The target is a PadR family transcriptional regulator from Nonomuraea.

Target sequence: MSSIRIFILGALHERGSMHGHQLKLLAEQEHVDLWTDITVGGLYGAIKRLATEGLIEEARVERDGAYPQRRVWAITGEGRVVLSSLRLDGLREIVFRADPFDLAVTRLDPDNLEVLPDVIGARLGSLRAMLADHDVHMNAVTRYLSRSEVLVLKHRAARLRTEIAWHEELAEQLPQIIADERTKKDTP

Starting minibinder: SSSDREEMLEILRKNFPKKTEAEIRHLLFGMVIYFLMNGSGFDDYIRKVKASDAEDEEEEEEQ

A model of the two together, with the target as the first chain:
């Protein structure tokens, strides 16, 4: 996962050496699980893989630390080279992942079609709530952000609006979808 | 605005004198995310980060 490797290598590059707990705290404080595809739970596994690849290494523990020491990590020369490449790859890569909902809505249970209006309504309600929460304070906080950070937040809102519009069309067409599914049940 | 951003960065620098400039910039974005998701004020976020950092520093001193 490119994002988590960029995060770990980037943090070590900027700060120097850090122990894994400090990296975990940064990820939590930056709320990376809310705006990136990074999972905080995957951080220690990614650290181990980066160390195995020679991109990070254990820094020496100071002698006056008589108690058991946390393992301290530092970025290597190869790690800095790979970080530069990963950052560029992250800018070039287009991520357009399939939505599991698409299979679910095209492989309906013909004996349980009556749940669809409520299910789609609930999805719309959730998406609308997410957008409303995002928009309520947007103007108040963008004055503190860089241009790229503002655009990232706007990107999230734009994706929610697109999802809402698509679900509204889905809801509008539900009667025809249900009717179509009922004819499939009659012609095995 | 850039003057509003710089004022907030200075507030964060004063509250977290041991953090690097990069860490302060990343913390500012995290604070905005926290505000957008929780609706609580920036003071609440700063308090929580201080508590987490203090706990981590206490564990290091014991080692």
């Amino acid at each position: 996962m490119s994002s988590i490797r960029i995060f770990i290598l980037g943090a070590l590059h900027e700060r120097g050496s850090m122990h894994g707990h400090q990296l975990k705290l940064l990820a939590e404080q930056e709320h990376v699980d809310l705006w990136t595809d990074i999972t905080v739970g995957g951080l220690y596994g990614a650290i181990k893989r980066l160390a195995t690849e020679g991109l990070i290494e254990e820094a020496r523990v100071e002698r006056d630390g008589a108690y058991p020491q946390r393992r301290v990590w530092a970025i290597t020369g190869e790690g800095r080279v790979v970080l530069s490449s990963l950052r560029l790859d992250g800018l070039r890569e287009i991520v357009f992942r399939a939505d599991p909902f698409d299979l679910a809505v095209t492989r309906l249970d013909p004996d349980n079609l009556e749940v669809l209006p409520d299910v789609i309504g609930a999805r719309l309600g959730s998406l609308r709530a997410m957008l409303a929460d995002h928009d309520v304070h947007m103007n108040a906080v963008t004055r503190y952000l860089s241009r790229s950070e503002v655009l990232v937040l706007k990107h999230r809102a734009a994706r929610l609006r697109t999802e809402i519009a698509w679900h509204e069309e889905l809801a509008e067409q539900l009667p025809q979808i249900i009717a179509d599914e009922r004819t499939k049940k009659d012609t095995p | 605005s850039s003057s509003d951003r710089e004022e907030m960065l200075e507030i964060l620098r004063k509250n977290f004198p041991k953090k690097t400039e990069a860490e302060i910039r990343h913390l500012l974005f995290g604070m905005v995310i926290y505000f957008l998701m929780n609706g609580s004020g920036f003071d609440d976020y700063i308090r929580k980060v201080k508590a987490s950092d203090a706990e981590d520093e206490e564990e290091e001193e014991e080692q």

Every structure and every effect we discuss is computed, the product of a prediction rather than a measurement.

We begin with p.Glu62Asp, near the end of the binder's third helix, where the glutamate only grazes the target's Tyr67. Predicted binding is essentially unchanged, and the starting design remains the incumbent. The shorter aspartate finds no lasting partner on the target. Presumably there was little here to lose.

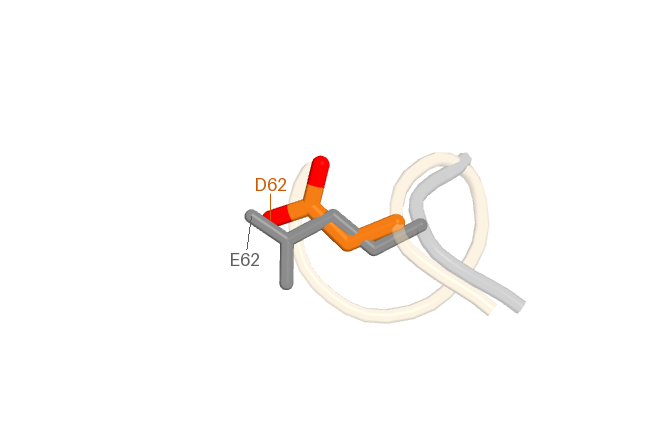
The p.Glu62Asp site, with no target residue near enough to draw; in these close-ups the old side chain is gray, the new one orange and target residues blue. Throughout, dashed lines are the polar contacts of just the one model drawn; the description keeps to bonds found in a majority of the models.

Step two is p.Met37Phe, in the binder's second helix, where the methionine rests against the target's Leu34. This design comes out ahead in the prediction and becomes the incumbent. The phenylalanine keeps Leu34 and also reaches the target's Arg156, while the binder's Phe42 picks up the target's Val141. A broad, rigid ring can lie against both a leucine and the long side chain of an arginine, so the likely explanation is that it covers this patch more fully.

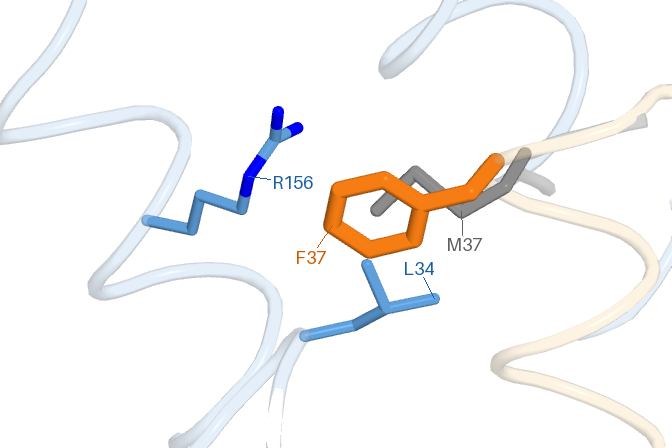
The substitution p.Met37Phe, with target residues Leu34 and Arg156.

Now consider p.Asp53Gln, in the third helix. The aspartate makes a hydrogen bond to the target's Gln29. The variant scores about level with the incumbent, which we keep. The glutamine holds no steady contact, but elsewhere the binder's Thr20 gains a hydrogen bond to the target's Glu14, and its Lys19 comes near the similarly charged Arg15 of the target. Either the original bond is worth little, or these shifts offset its loss.

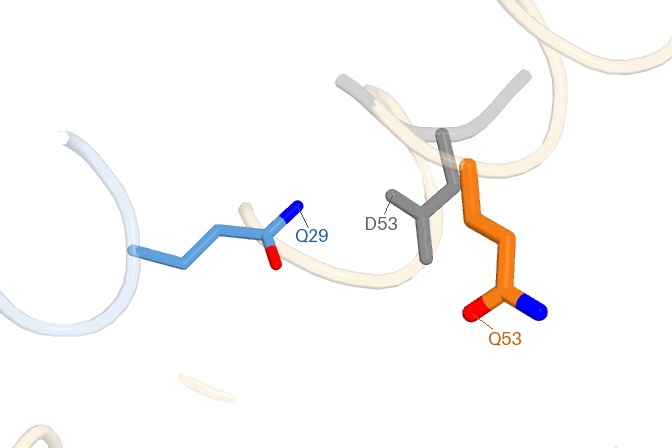
The substitution p.Asp53Gln, with target residue Gln29.

Step four, p.Gln63Glu, takes us to the binder's C-terminal residue, which lightly brushes the target's Tyr67 and Pro68. The calculation has no real preference, so the glutamine stays. The glutamate lies toward the target's Gln69 and Arg70, again with only faint contact. A chain end is often mobile, which may be why an acid near an arginine earns nothing here.

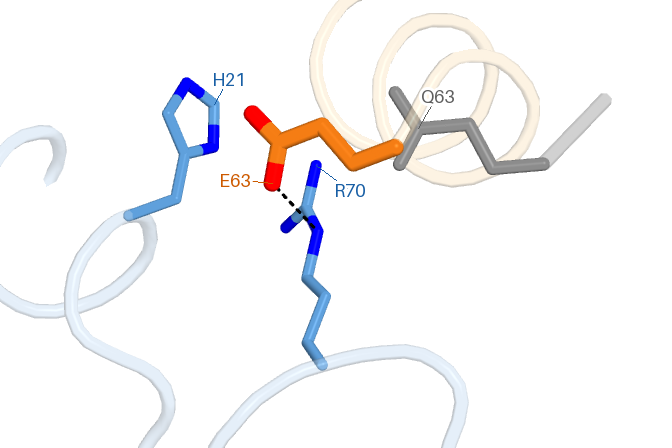
The substitution p.Gln63Glu, with the old binder laid onto the new pose and target residues His21 and Arg70 drawn.

We return to the second helix for p.Ile33Val. The isoleucine sits against the target's His31, Leu34 and Trp35. Predicted affinity is about the same, and the incumbent stands. Valine, one carbon smaller, lets go of His31 but keeps Leu34 and Trp35, suggesting that those hydrophobic neighbors are the ones that matter.

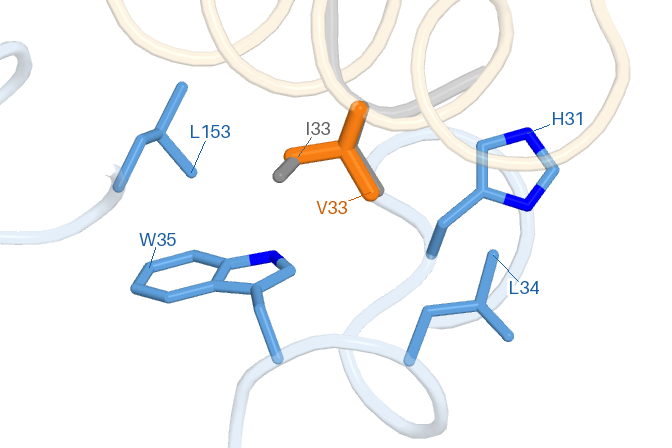
The substitution p.Ile33Val, with target residues His31, Leu34, Trp35 and Leu153.

One residue along, step six makes p.Val32Asp. This valine nestles against the target's Val141 and Leu145. Predicted binding is sharply reduced, and the substitution is dropped. The calculation can no longer place the binder reliably, so we have no new contacts to read. The probable cause is the cost of taking a charged group out of water and pressing it against hydrocarbon side chains that cannot pair with it.

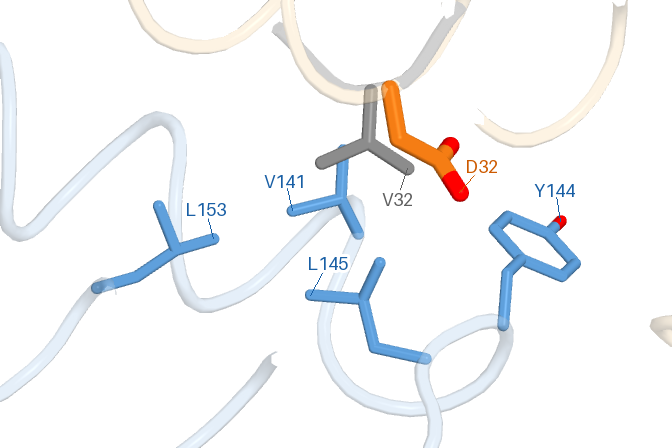
The substitution p.Val32Asp, with target residues Val141, Tyr144, Leu145 and Leu153.

Step seven combines p.Phe29His + p.Phe42Trp. Phe29, in the binder's second helix, contacts the target's Trp35, Leu145, Glu149 and Leu153. Phe42, in the third helix, leans on the target's Val141 and Tyr144. The pair scores far below the incumbent, and neither substitution is kept. No trustworthy arrangement of the complex emerges. Histidine may be too polar for its largely hydrophobic surroundings, or tryptophan too bulky for its space, but with both changed at once we cannot assign the loss to either.

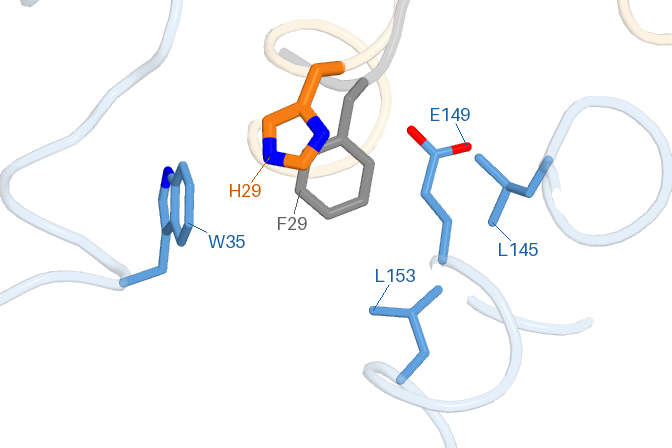
The p.Phe29His site, with target residues Trp35, Leu145, Glu149 and Leu153.

Next we visit the first helix, with p.Arg5Val. The arginine forms a salt bridge with the target's Glu149, donates a hydrogen bond to the backbone of Tyr144, and lies along Tyr144, Leu145 and Ser146. The valine is strongly disfavored by the calculation, and we retain the arginine. Here too, the binder's position becomes uncertain. A short, uncharged side chain can supply neither the salt bridge nor that hydrogen bond, and it lacks the reach, so we have probably removed an anchor.

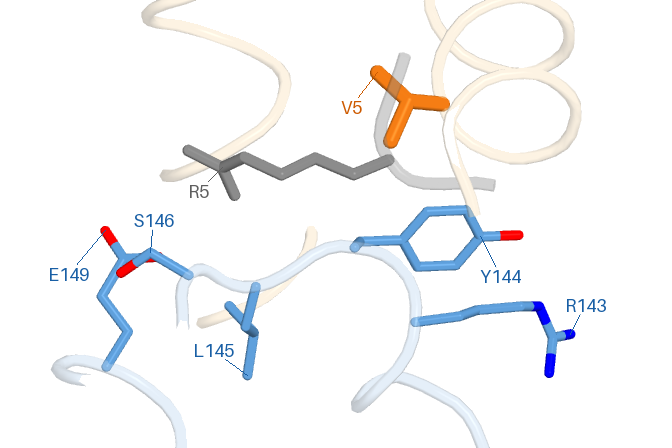
The substitution p.Arg5Val, with target residues Arg143, Tyr144, Leu145, Ser146 and Glu149.

In step nine we have p.Glu60Leu, late in the third helix. In the incumbent, this glutamate makes only glancing contact with the target's His19 and Arg70. Predicted binding holds steady, and the substitution is not adopted. The leucine does settle against Arg70, and the binder's Gln63 now meets the target's Gln69. Notice that new contacts need not move the prediction, perhaps because these lie at the edge of the interface.

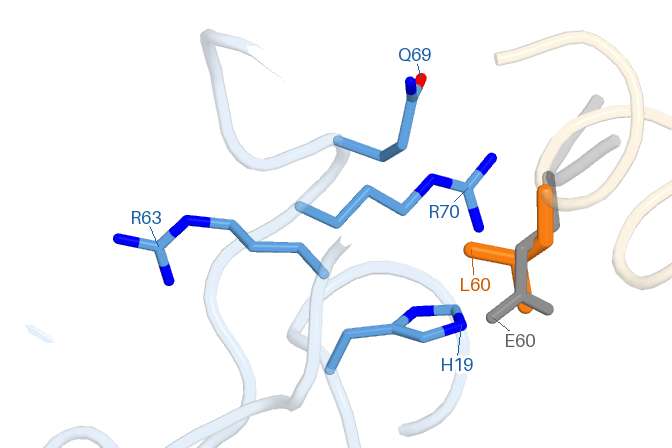
The substitution p.Glu60Leu, with target residues His19, Arg63, Gln69 and Arg70.

Step ten, p.Phe29Tyr, adds a hydroxyl to the ring that sits among the target's Trp35, Leu145, Glu149 and Leu153. The variant comes out behind in the prediction, so phenylalanine stays. Tyrosine keeps Trp35 and Glu149 but loses both leucines. The binder's Leu36 also loses the target's Leu153, although its Glu23 gains contact with the target's Arg15. The hydroxyl seems to pull the ring out of its hydrophobic seat. A dislike of polar groups here would also fit the histidine result, though that variant carried a second substitution.

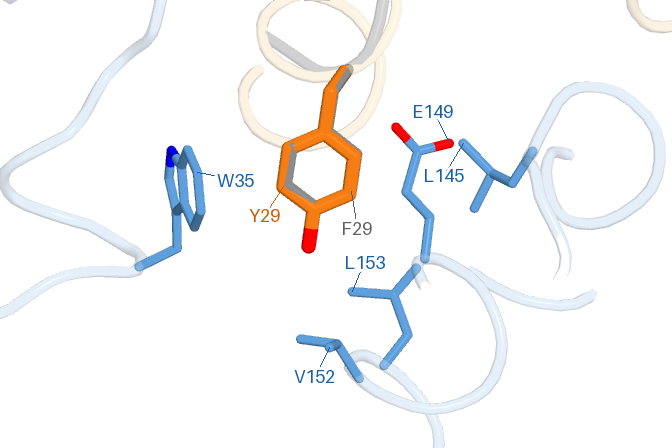
The substitution p.Phe29Tyr, with target residues Trp35, Leu145, Glu149, Val152 and Leu153.

Step eleven brings p.Arg25Pro + p.Asp56Leu. Arg25, early in the second helix, only skims the target's Glu149. Asp56, in the third, lies against the target's His21 and Leu25, with a hydrogen bond to His21 and a salt bridge to Arg70. Predicted affinity is higher, and both substitutions pass into the new incumbent.

The proline still hardly meets Glu149. The leucine gives up the polar bonds but stays against His21 and Leu25. Elsewhere, the binder's Lys19 and His26 gain hydrogen bonds to the target's Gln29 and Glu14, respectively, and its Glu23 comes against the target's Arg15. Leucine may suit its leucine neighbor better than an acid did, or proline may reshape the start of the second helix. Nothing here separates the two.

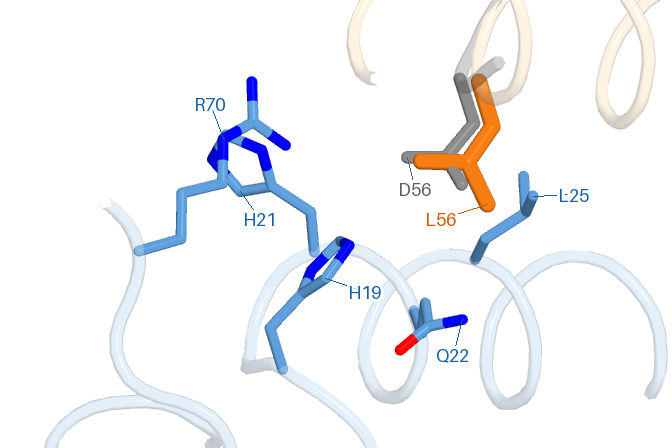
The p.Asp56Leu site, with target residues His19, His21, Gln22, Leu25 and Arg70.

We revisit the second helix with p.Ile33Leu. At this point the isoleucine contacts the target's Leu34 and Trp35. Predicted binding is reduced, and the incumbent is retained. The leucine holds only Trp35, and farther away the binder's Ser52 loses the target's Leu25. Recall that valine was tolerated here. Valine and isoleucine both branch at the beta carbon, next to the backbone, while leucine branches one atom farther out. We can infer that shape matters at this position as well as hydrophobicity.

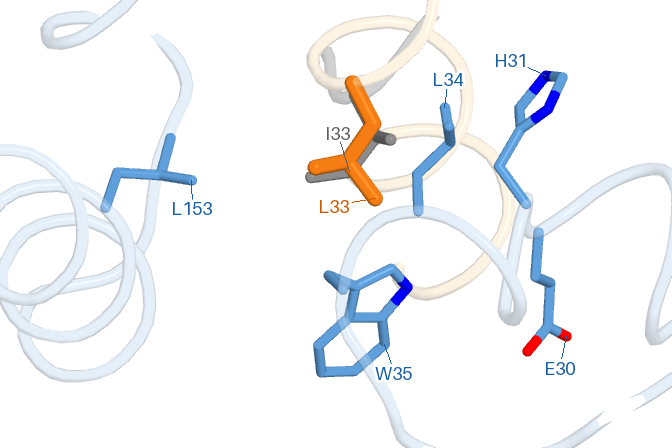
The substitution p.Ile33Leu, with target residues Glu30, His31, Leu34, Trp35 and Leu153.

Step thirteen is p.Phe35Tyr, in the same helix, where the ring lies across the target's His137, Ala140 and Val141. The two designs finish about even in the prediction, and we stay with phenylalanine. Tyrosine preserves all of those contacts. Compare this with the binder's position 29, where the same substitution is costly: here the hydroxyl presumably has room, perhaps facing water.

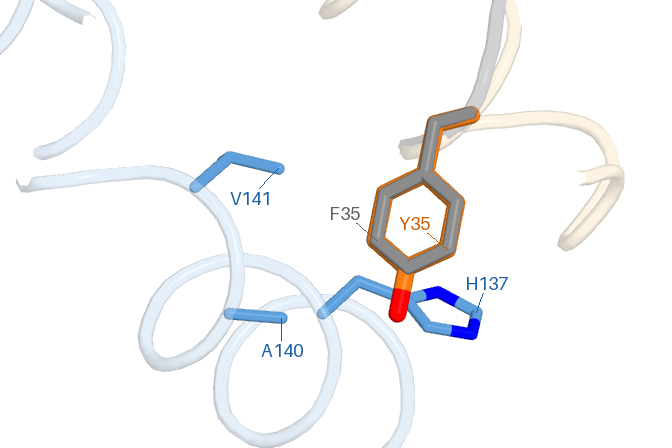
The substitution p.Phe35Tyr, with target residues His137, Ala140 and Val141.

Now p.Gln63Glu comes up again, on the updated incumbent, whose terminal glutamine is loosely in touch with the target's Gln69 and Arg70. Predicted affinity is effectively unchanged, so nothing is carried forward. The glutamate merely brushes Arg70. Getting the same answer on two backgrounds supports the idea that this chain end contributes little.

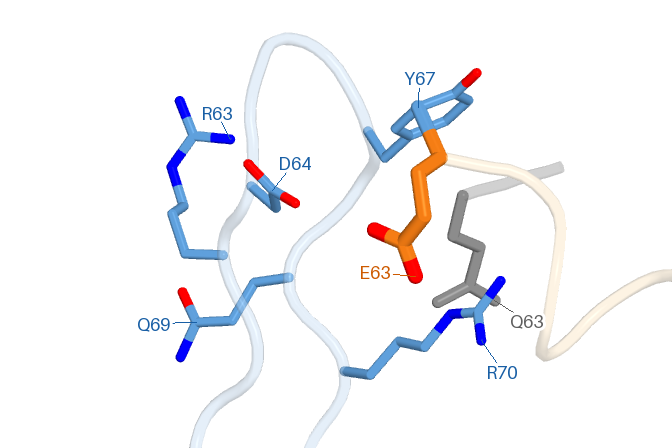
The substitution p.Gln63Glu, with target residues Arg63, Asp64, Tyr67, Gln69 and Arg70.

Step fifteen, p.Lys19His, is in the loop between the binder's first and second helices. The lysine makes a hydrogen bond to the target's Gln29 and sits close to the target's Arg15, which is also positive. The histidine variant scores above the incumbent and replaces it.

The new side chain has only light contact with the target's Arg15, Leu26 and Gln29, but its surroundings rearrange. The binder's Glu23 shifts its packing from the target's Arg15 to Leu26, and the binder's Leu27 and Ser52 both engage the target's Gln29, the serine through a hydrogen bond. The binder's His26 loses its bond to the target's Glu14. Since histidine is mostly uncharged at neutral pH, a plausible reading is that it relieves repulsion and lets the region settle.

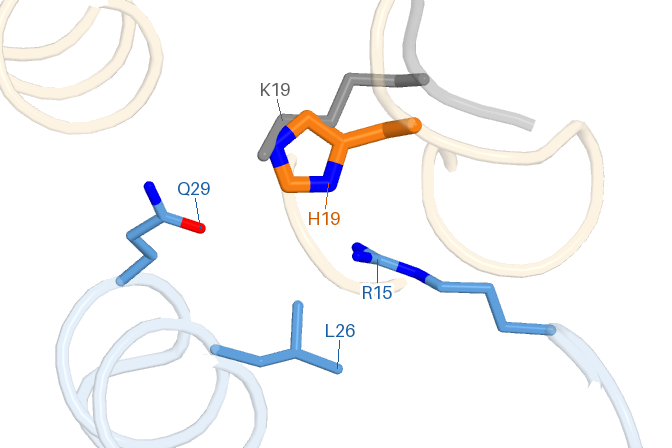
The substitution p.Lys19His, with target residues Arg15, Leu26 and Gln29.

We move to the loop after the second helix for p.Gly39Leu. The glycine scarcely reaches the target's His137. The calculation neither favors nor disfavors the change, and glycine is kept. Despite its size, leucine only grazes the target's His31 and Leu34, so it apparently finds no pocket to fill.

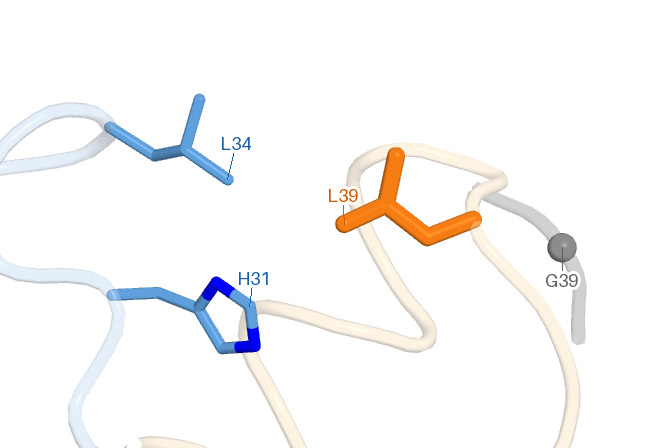
The substitution p.Gly39Leu, with the old binder laid onto the new pose and target residues His31 and Leu34 drawn.

Step seventeen is p.Glu59Ile, in the third helix, where the glutamate forms a salt bridge with the target's Arg70. Predicted binding is much as before, and the incumbent stays. Isoleucine retains only a trace of contact with Arg70, while the binder's His19 gains a hydrogen bond to the target's Gln29. The salt bridge appears dispensable, as solvent-exposed ones often are, though the new bond could be compensating.

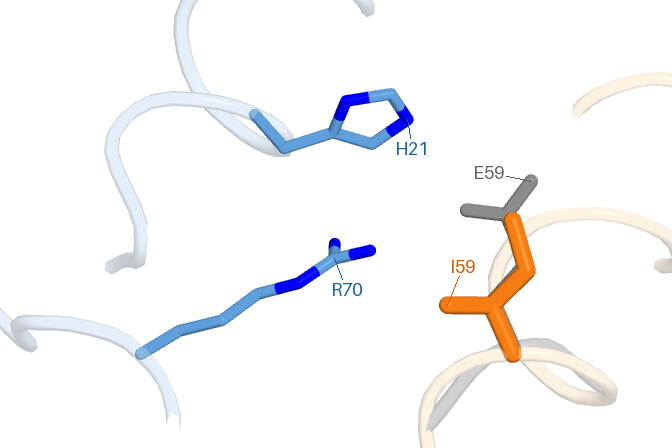
The substitution p.Glu59Ile, with target residues His21 and Arg70.

The best design overall is therefore the incumbent from step fifteen, carrying p.Lys19His + p.Arg25Pro + p.Met37Phe + p.Asp56Leu. Its predicted affinity is far higher than that of the starting design, and its interface is modelled with confidence.

Final minibinder: SSSDREEMLEILRKNFPKHTEAEIPHLLFGMVIYFLFNGSGFDDYIRKVKASDAELEEEEEEQ

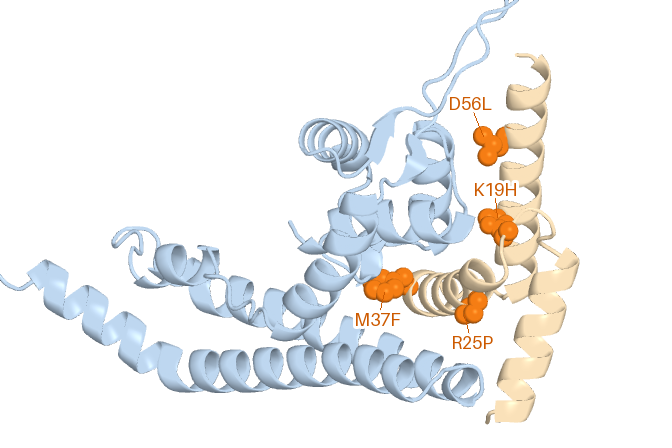
The whole final complex, with the target pale blue, the binder pale orange and the side chains that differ from the start as orange spheres.

So what does this target want from a binder? The predictions favor a hydrophobic face on the second helix, laid against the target's Leu34, Trp35, Val141, Leu145 and Leu153. On the binder, that means an unmodified phenylalanine ring at 29, a nonpolar residue such as valine at 32, and a beta-branched isoleucine or valine at 33. Position 35 accepts phenylalanine or tyrosine, and at 37 phenylalanine is preferred to methionine, reaching the target's Arg156. Beside this face, the predictions favor arginine at binder position 5, tied to the target's Glu149 and the backbone of Tyr144.

Around that core, they prefer histidine to lysine at binder position 19, near the target's Arg15, and they support proline at 25 with leucine at 56, though only as a pair. The substitutions tried at binder positions 39, 53, 59, 60, 62 and 63 make little difference. What the predictions tell us to avoid is a charge at 32, a hydroxyl on the ring at 29, histidine at 29 together with tryptophan at 42, leucine at 33, and a short, nonpolar replacement for the arginine at 5.